# Reading a Nanobody Interface, One Mutation at a Time

Glu93 is the residue to find first. This acidic side chain lies in a helix of the target, a YbaK/aminoacyl-tRNA synthetase-associated domain-containing protein from Archaea, and in the starting model the binder's Arg45 meets it with a salt bridge while Tyr37 and Trp111 pack against it. Around it the surface turns greasy (Ile3, Leu8, Leu92, Ile94), and beyond lies a strand and loop region containing Arg53, Asp55 and Gly56.

The binder is a nanobody, numbered sequentially along the chain shown. Its three binding loops are CDR1, CDR2 and CDR3. All structures and all changes in binding here are computed, not measured. Each variant is compared with the incumbent, the best design so far.

Target sequence: MGILQLKLIKELLDGNKIFYNVSEHEPVYTSEQAARVRGVDLKTGVKALVLRREDGGYVMGLVAGDRKIDLKKLAGVVGTKKLRLASPQEVLEITGCEVGSVHPFGNLHGLPVYLDSSILENDMVNFNAGLHTVSIQMKAKDLIKVIKPVIDSFSRL

Starting binder, the first incumbent: QVQLVETGGGSVQAGDSLTLSCAASERSSNIYKMGWYRQVPGKEREPVAALYLPVGLTNYADSVEGRFTISRDNAKNTMYLRMSSLKPEDTAVYYCAAVLLRNGRGARIYWGQGTQVTVSS

Structure prediction before any mutation:
Amino acid sequence: MGILQLKLIKELLDGNKIFYNVSEHEPVYTSEQAARVRGVDLKTGVKALVLRREDGGYVMGLVAGDRKIDLKKLAGVVGTKKLRLASPQEVLEITGCEVGSVHPFGNLHGLPVYLDSSILENDMVNFNAGLHTVSIQMKAKDLIKVIKPVIDSFSRL
Amino acid sequence: QVQLVETGGGSVQAGDSLTLSCAASERSSNIYKMGWYRQVPGKEREPVAALYLPVGLTNYADSVEGRFTISRDNAKNTMYLRMSSLKPEDTAVYYCAAVLLRNGRGARIYWGQGTQVTVSS
């Protein structure tokens, strides 16, 4: 099992005086399930994907719940020839989270974070807080303020 | 590149305490996270405890919360895992790890060689 990340996220957000809501719900494993349980539009979801560079380094890509990551575009943004999704074991070791429960604060793990510009079309965003049963809601602007990601376009519908 | 060396493993009885040490070969301002993981034969390595260096916070697996304490001596570049109230199910090879950010090339995790902890009932 992964290390509980919710405590870390709360301390990070509280330390930055960020307003956020925490909700507990039945387990969700897909963006569609999460949107349904949260009662929000799919596009407000933030998917956090751990990616491995060809040279063995890891980064995090953030895309809206209604979009798919474009690995070729992101590889160009990152400056590497190829990217692949990290395996479930790699995700667990790097983030302490199970696949599908990864939160977007890759900066906590030393991961460079890349945020797809489609996320900024939302005022409020929703994401898993390191558990399949816990979601956080906050302003997209505040997410950027805390993470300080590289923002670019690397998704498709 | 950092090398990590675990010491302090051994055999103890249920209820005993044990402290593991992890020495890093060099000091590095690039270390973002240090942690302890464990592996039981036939299972995947699992996280046990983590120290998040930029924020100074610690985090534990549910199975060890309240019994294990991760800490770091900044001056010695050494991380510790104090394990109290040990149970037979804590028997595993324990690995320390460090996550470093490599000059714009992403994060990389470095592993120690592992140290065996055996807890008898």

## 1. p.Lys33Val

Problem: Lys33 sits in CDR1. Is this binder a worse binder after p.Lys33Val than the incumbent is?

Solution: Yes, it is predicted to bind far worse, so the incumbent stays. Lys33 hydrogen-bonds to the backbone of the target's Ile94 and to His109. The variant gives no trustworthy pose, so its new contacts cannot be read. A likely reason is that valine's side chain cannot hydrogen-bond.

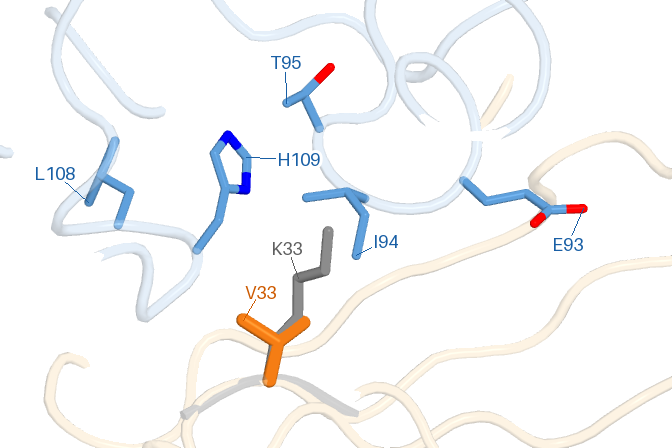
Close-up of p.Lys33Val laid onto the earlier design's pose, with the old side chain gray, the new one orange and target residues, including Ile94 and His109, blue. Only one of the repeated predictions is pictured each time, with dashes for its possible hydrogen bonds; only those that persist from model to model count as bonds in the text.

## 2. p.Ala50Ser/Tyr52Phe

Problem: Both positions are in CDR2. If we introduced p.Ala50Ser/Tyr52Phe, should we expect the binder to improve?

Solution: No, expect a large decline; the incumbent stays. Ala50 only grazes the target's Ile3, whereas Tyr52 hydrogen-bonds to Gln5 and packs on Leu8 and His109. The model does not settle on a reliable arrangement. Losing tyrosine's hydroxyl may matter, but the pair alone cannot say which mutation is responsible.

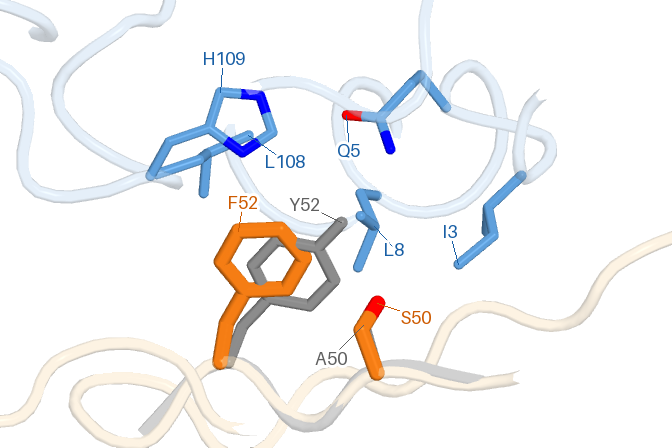
Close-up of p.Ala50Ser/Tyr52Phe laid onto the earlier design's pose, with target residues including Ile3, Gln5 and Leu8.

## 3. p.Tyr52Phe

Problem: Now the CDR2 tyrosine changes alone. Is p.Tyr52Phe something I'd regret ordering, binding-wise?

Solution: Probably; predicted binding gets far worse, and the incumbent stays. This mutation is enough for a large decline without any change at Ala50. Phenylalanine keeps the aromatic ring but has no hydroxyl to hydrogen-bond with the target's Gln5, which is the likely reason. The pose is again too uncertain to show what replaces the old contacts.

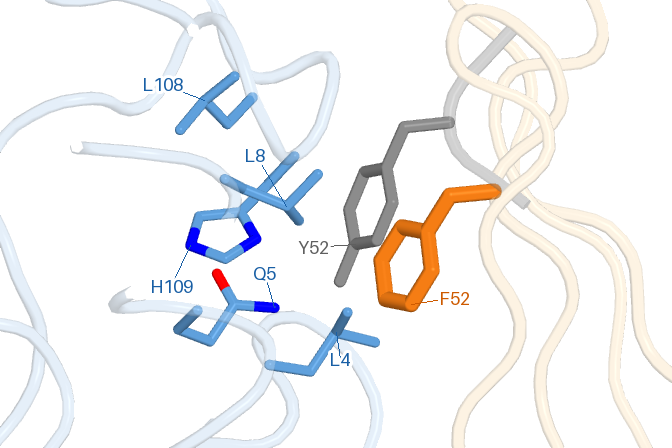
Close-up of p.Tyr52Phe, with target residues including Gln5, Leu8 and His109.

## 4. p.Asn59Arg/Arg105His

Problem: One mutation is in CDR2, the other in CDR3. Does p.Asn59Arg/Arg105His leave binding unchanged?

Solution: No, predicted binding goes down by a large margin; the incumbent stays. Asn59 packs on the target's Ile3 and hydrogen-bonds to the backbone of Leu4. Arg105 forms a salt bridge with Asp55, and its backbone hydrogen-bonds to Arg53. No dependable pose emerges for the variant. Either set of contacts could be the weak point, and the pair does not separate them.

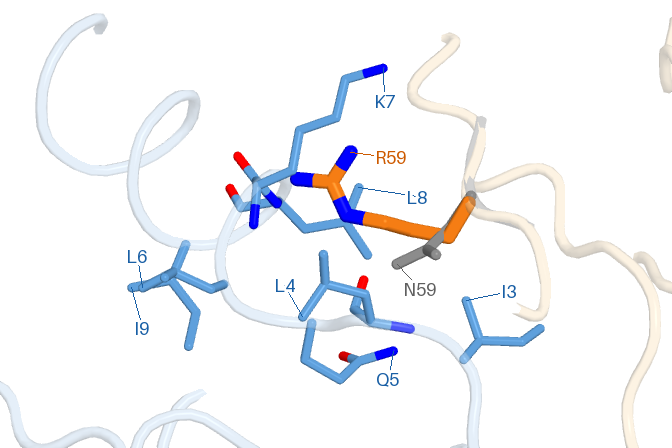
Close-up of p.Asn59Arg laid onto the earlier design's pose, with target residues including Ile3, Leu4 and Lys7.

## 5. p.Ile109Val

Problem: Ile109 is in CDR3. Is this binder a worse binder after p.Ile109Val than the incumbent is?

Solution: Yes, it is predicted to bind worse, though the drop is not among the largest. The incumbent stays. Ile109 packs on the target's Ile94; Val109 packs on Tyr58 instead. Nearby, the binder's Pro47 and Asn59 trade Ile3 for Met1 and Leu4, respectively. Valine is slightly smaller, which may be why the contact with Ile94 is lost.

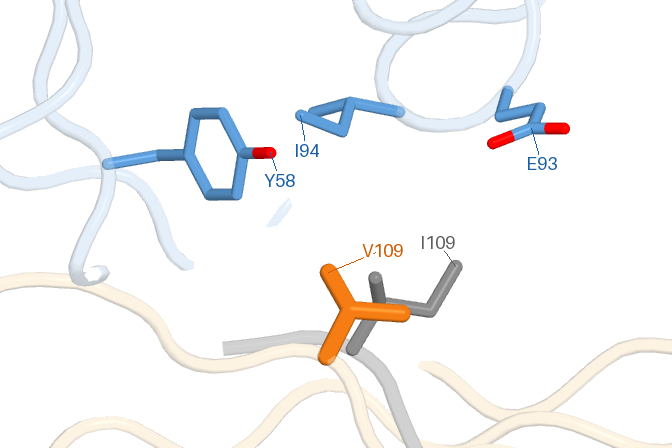
Close-up of p.Ile109Val, with target residues Tyr58, Glu93 and Ile94.

## 6. p.Ile31Thr

Problem: Ile31 is in CDR1. If we introduced p.Ile31Thr, should we expect the binder to improve?

Solution: Yes, improvement is predicted, and this variant becomes the incumbent. Neither isoleucine nor threonine holds a steady contact with the target. The one recorded gain is next door, where Lys33 now also packs on His109. That hints at an indirect effect, but the contacts do not really explain the result.

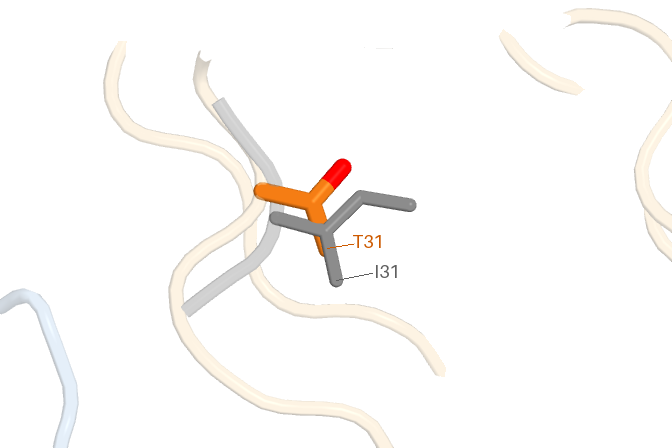
Close-up of p.Ile31Thr, with no target residue close enough to be drawn.

## 7. p.Arg108Leu

Problem: Arg108 is in CDR3. Is p.Arg108Leu something I'd regret ordering, binding-wise?

Solution: Probably; predicted binding gets far worse, and the incumbent stays. Arg108 hydrogen-bonds to the backbone of the target's Asp55 and packs on Gly56. Leucine can still offer bulk but has no polar group to make that hydrogen bond, a plausible cause of the decline. The variant's own pose is not clear enough to interpret.

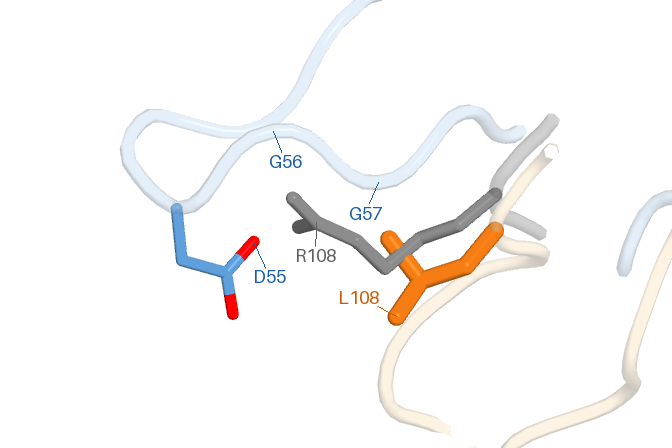
Close-up of p.Arg108Leu, with target residues Asp55, Gly56 and Gly57.

## 8. p.Pro54Ile/Arg105Lys

Problem: Pro54 is in CDR2 and Arg105 in CDR3. Does p.Pro54Ile/Arg105Lys leave binding unchanged?

Solution: No, predicted binding goes up, and this variant becomes the incumbent. Pro54 has no steady contact, while Ile54 packs on the target's Leu108. Residue 105 keeps its backbone hydrogen bond to Arg53. Tyr52 gains Ile3, and Val55 gains Glu11 and Leu12; Lys33 loses its packing on His109, and Gly104 its backbone hydrogen bond to Arg53. Added greasy contact in CDR2 may help, but the credit cannot be divided between the two mutations.

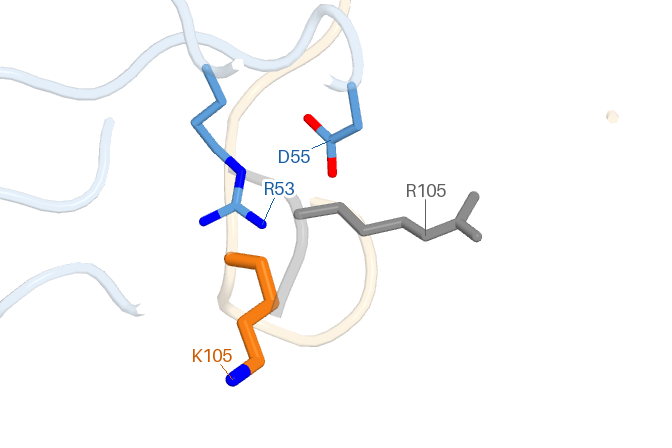
Close-up of p.Arg105Lys, with target residues Arg53 and Asp55.

## 9. p.Tyr52Leu

Problem: Tyr52 in CDR2 changes again. Is this binder a worse binder after p.Tyr52Leu than the incumbent is?

Solution: Yes, it is predicted to bind far worse; the incumbent stays. Leu52 still packs on the target's Leu8 and Leu108, but the hydrogen bond to Gln5 and the packing on Ile3 disappear. Val55 also loses Glu11 and Leu12. Leucine is greasy but cannot hydrogen-bond through its side chain, so grease alone seems insufficient here.

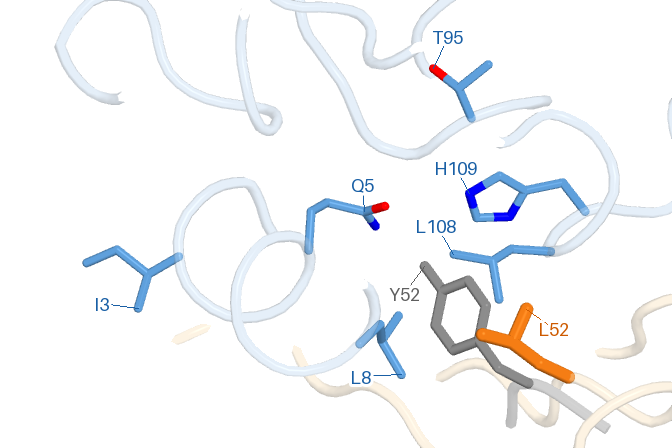
Close-up of p.Tyr52Leu, with target residues including Ile3, Gln5, Leu8 and Leu108.

## 10. p.Ile54Gly/Lys105Arg

Problem: These mutations are in CDR2 and CDR3. If we introduced p.Ile54Gly/Lys105Arg, should we expect the binder to improve?

Solution: No, expect a decline; the incumbent stays. Gly54 has no side chain to pack on the target's Leu108, and Val55 loses Glu11 and Leu12. Arg105 gains a salt bridge with Asp55 but brings its positive charge close to Arg53. The lost packing may outweigh the new salt bridge, although the two mutations are not tested apart.

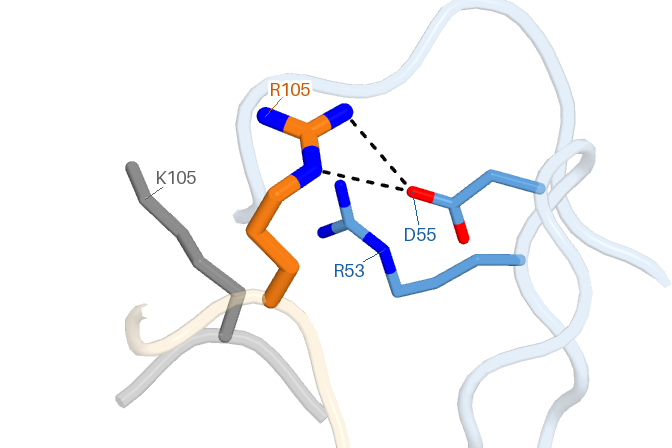
Close-up of p.Lys105Arg, with target residues Arg53 and Asp55.

## 11. p.Tyr52Leu/Asn59Ile

Problem: Both positions are in CDR2. Is p.Tyr52Leu/Asn59Ile something I'd regret ordering, binding-wise?

Solution: Probably; predicted binding gets far worse, and the incumbent stays. Leu52 keeps only Leu8 of the target. Ile59 packs on Met1 and Leu4, giving up Ile3, Lys7 and the hydrogen bond to Leu4's backbone. Since p.Tyr52Leu alone already brings a large predicted decline, the share due to p.Asn59Ile stays unknown.

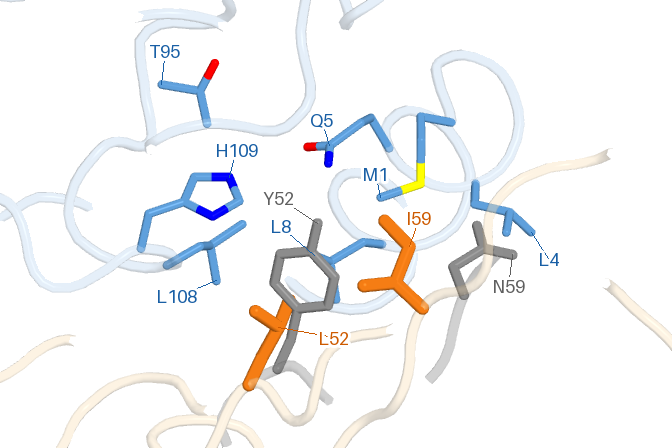
Close-up of p.Tyr52Leu/Asn59Ile, with target residues including Met1, Leu4, Gln5 and Leu8.

## 12. p.Asn59Asp/Ile109Leu

Problem: One mutation is in CDR2, the other in CDR3. Does p.Asn59Asp/Ile109Leu leave binding unchanged?

Solution: No, predicted binding goes down sharply; the incumbent stays. Asp59 packs on the target's Met1 and Leu4 but loses Ile3, Lys7 and the hydrogen bond to Leu4's backbone. Leu109 keeps Ile94 and loses Glu93. Lys33 also drops its hydrogen bond to His109. The larger losses are around residue 59, but the pair does not prove where the fault lies.

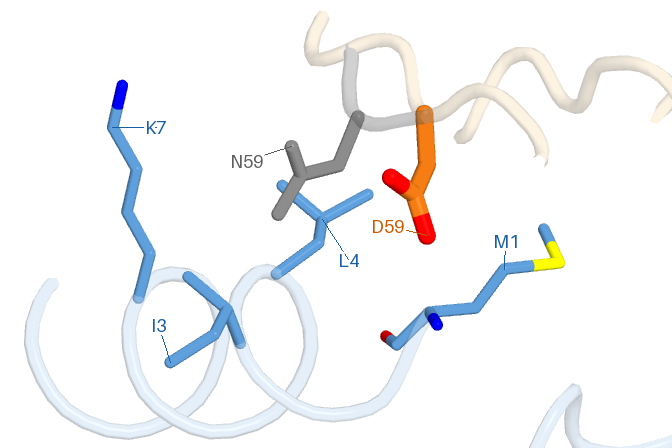
Close-up of p.Asn59Asp, with target residues Met1, Ile3, Leu4 and Lys7.

## 13. p.Tyr32Phe/Gly106Ile

Problem: Tyr32 is in CDR1 and Gly106 in CDR3. Is this binder a worse binder after p.Tyr32Phe/Gly106Ile than the incumbent is?

Solution: Yes, it is predicted to bind far worse; the incumbent stays. Tyr32 packs on the target's Gly110. Gly106 lies lightly against several residues, among them Arg53, Tyr58 and Pro112. The variant yields no pose worth reading. Isoleucine's bulk may crowd that close fit, but the Tyr32 mutation cannot be excluded as a cause.

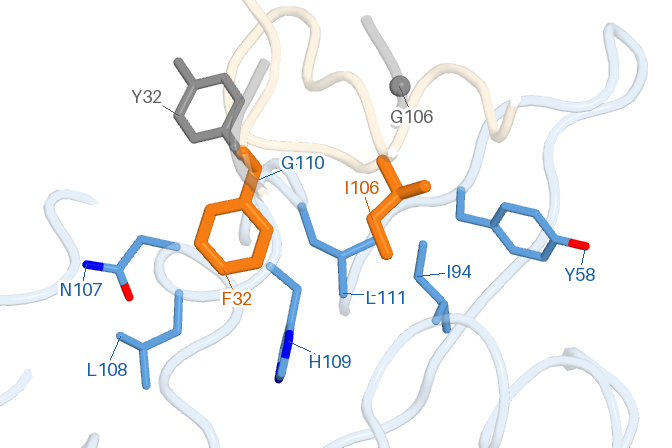
Close-up of p.Tyr32Phe/Gly106Ile laid onto the earlier design's pose, with target residues including Tyr58, His109 and Gly110.

## 14. p.Asn59Asp

Problem: Here the CDR2 asparagine changes alone. If we introduced p.Asn59Asp, should we expect the binder to improve?

Solution: No, expect a large decline; the incumbent stays. Asp59 again exchanges Ile3, Lys7 and the hydrogen bond to Leu4's backbone for packing on the target's Met1 and Leu4. Lys33 again loses its hydrogen bond to His109. This mutation is therefore enough for a large predicted loss without p.Ile109Leu. Replacing a neutral amide with a negative charge probably disfavors the old arrangement.

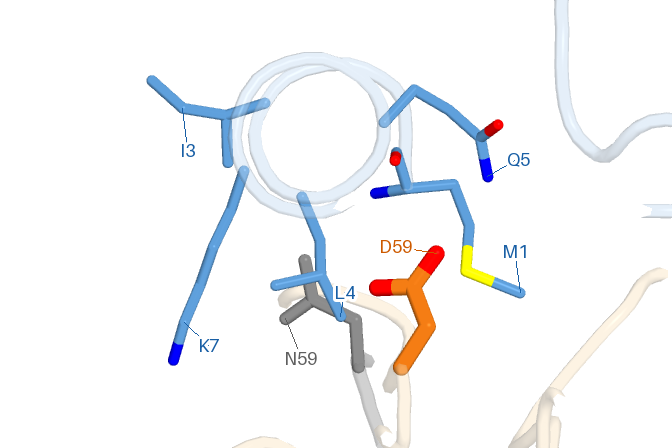
Close-up of p.Asn59Asp, with target residues including Met1, Ile3, Leu4 and Lys7.

## 15. p.Gly106Pro

Problem: Gly106 in CDR3 now changes alone. Is p.Gly106Pro something I'd regret ordering, binding-wise?

Solution: Probably; predicted binding gets far worse, and the incumbent stays. Glycine lies lightly against the target's Arg53, Gly57, Tyr58, Val59 and Pro112. With proline, the model finds no placement it can support. Proline is larger and more rigid, so the likely problem is fit.

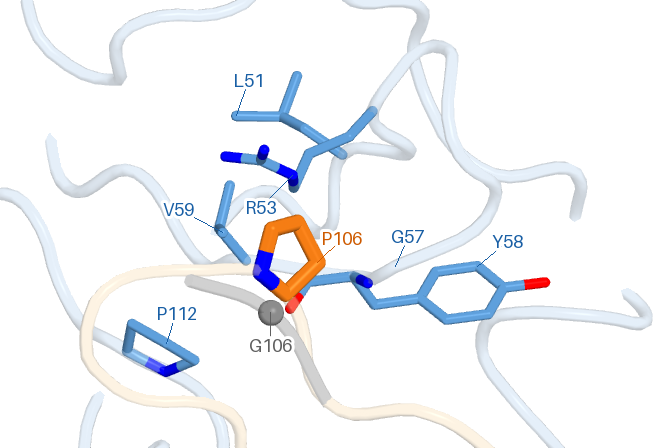
Close-up of p.Gly106Pro laid onto the earlier design's pose, with target residues including Arg53, Tyr58 and Pro112.

## 16. p.Tyr52His

Problem: Another replacement for the CDR2 tyrosine. Does p.Tyr52His leave binding unchanged?

Solution: No, predicted binding goes down by a large margin; the incumbent stays. His52 packs on the target's Leu8 and hydrogen-bonds to the backbone of Leu108, but it loses Gln5 and Ile3. Thr58 and Asn59 both lose contacts with Lys7. Histidine is aromatic and polar, yet smaller than tyrosine, which may be why it does not keep the same partners.

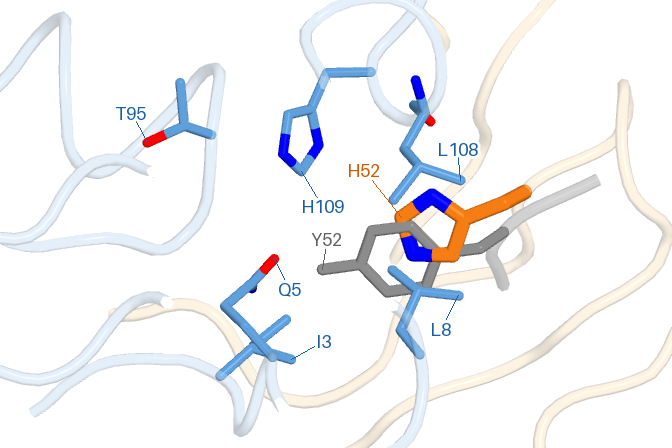
Close-up of p.Tyr52His, with target residues including Ile3, Gln5, Leu8 and Leu108.

## 17. p.Tyr32Gln

Problem: Tyr32 in CDR1 changes alone. Is this binder a worse binder after p.Tyr32Gln than the incumbent is?

Solution: No, it is predicted to bind better, and it becomes the incumbent. Gln32 still packs on the target's Gly110. Lys33 regains packing on His109, and Gly104 its backbone hydrogen bond to Arg53. In exchange, Tyr52 loses Ile3, Val99 loses Ile94 and Ile109 loses Glu93. Gly110 has no side chain, so it may not need an aromatic partner.

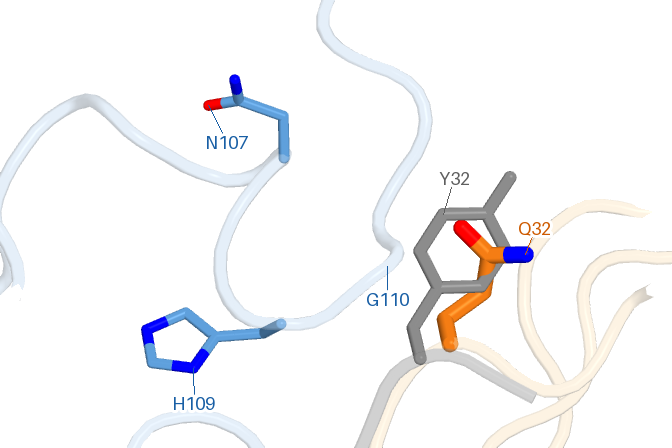
Close-up of p.Tyr32Gln, with target residues Asn107, His109 and Gly110.

## The best design

The last incumbent is the overall best, predicted to bind far better than the starting design. It carries p.Ile31Thr/Tyr32Gln/Pro54Ile/Arg105Lys.

Final binder: QVQLVETGGGSVQAGDSLTLSCAASERSSNTQKMGWYRQVPGKEREPVAALYLIVGLTNYADSVEGRFTISRDNAKNTMYLRMSSLKPEDTAVYYCAAVLLRNGKGARIYWGQGTQVTVSS

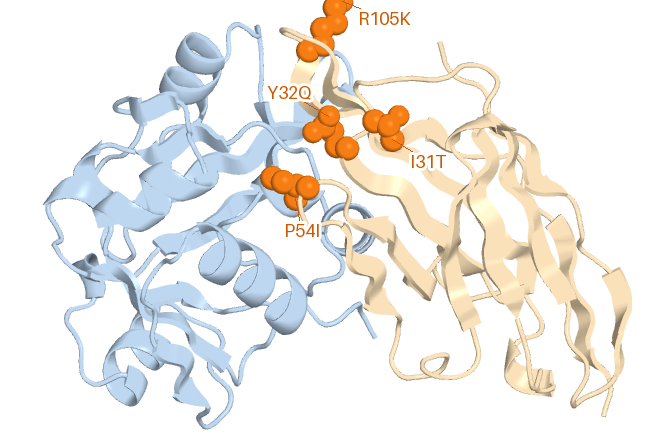
The whole final complex, with the target pale blue, the binder pale orange and the side chains that differ from the start shown as orange spheres.

## What this target wants from a binder

The predictions favor keeping tyrosine at 52, where it can both pack on Leu8 and hydrogen-bond to Gln5. Phenylalanine, leucine and histidine each fall far short when tried alone. They also favor a neutral, polar asparagine at 59, bonded to Leu4's backbone: aspartate fails alone, while arginine and isoleucine fail only in company, so the case against those two is weaker.

Lysine at 33 and arginine at 108 supply hydrogen bonds that valine and leucine cannot replace. Position 106 favors glycine; avoid proline, and be wary of isoleucine, which is tested only in a pair. At 109, isoleucine is preferred to valine, while leucine remains unresolved.

Other positions leave more room. Glutamine suits 32, facing Gly110, and threonine suits 31 for reasons the contacts leave open. Isoleucine at 54 with lysine at 105 works as a pair, plausibly through packing on Leu108, but neither has been credited separately. Finally, Arg45, Tyr37 and Trp111 hold Glu93 from start to finish. They are never varied, so keeping them is a sensible default, not a tested rule.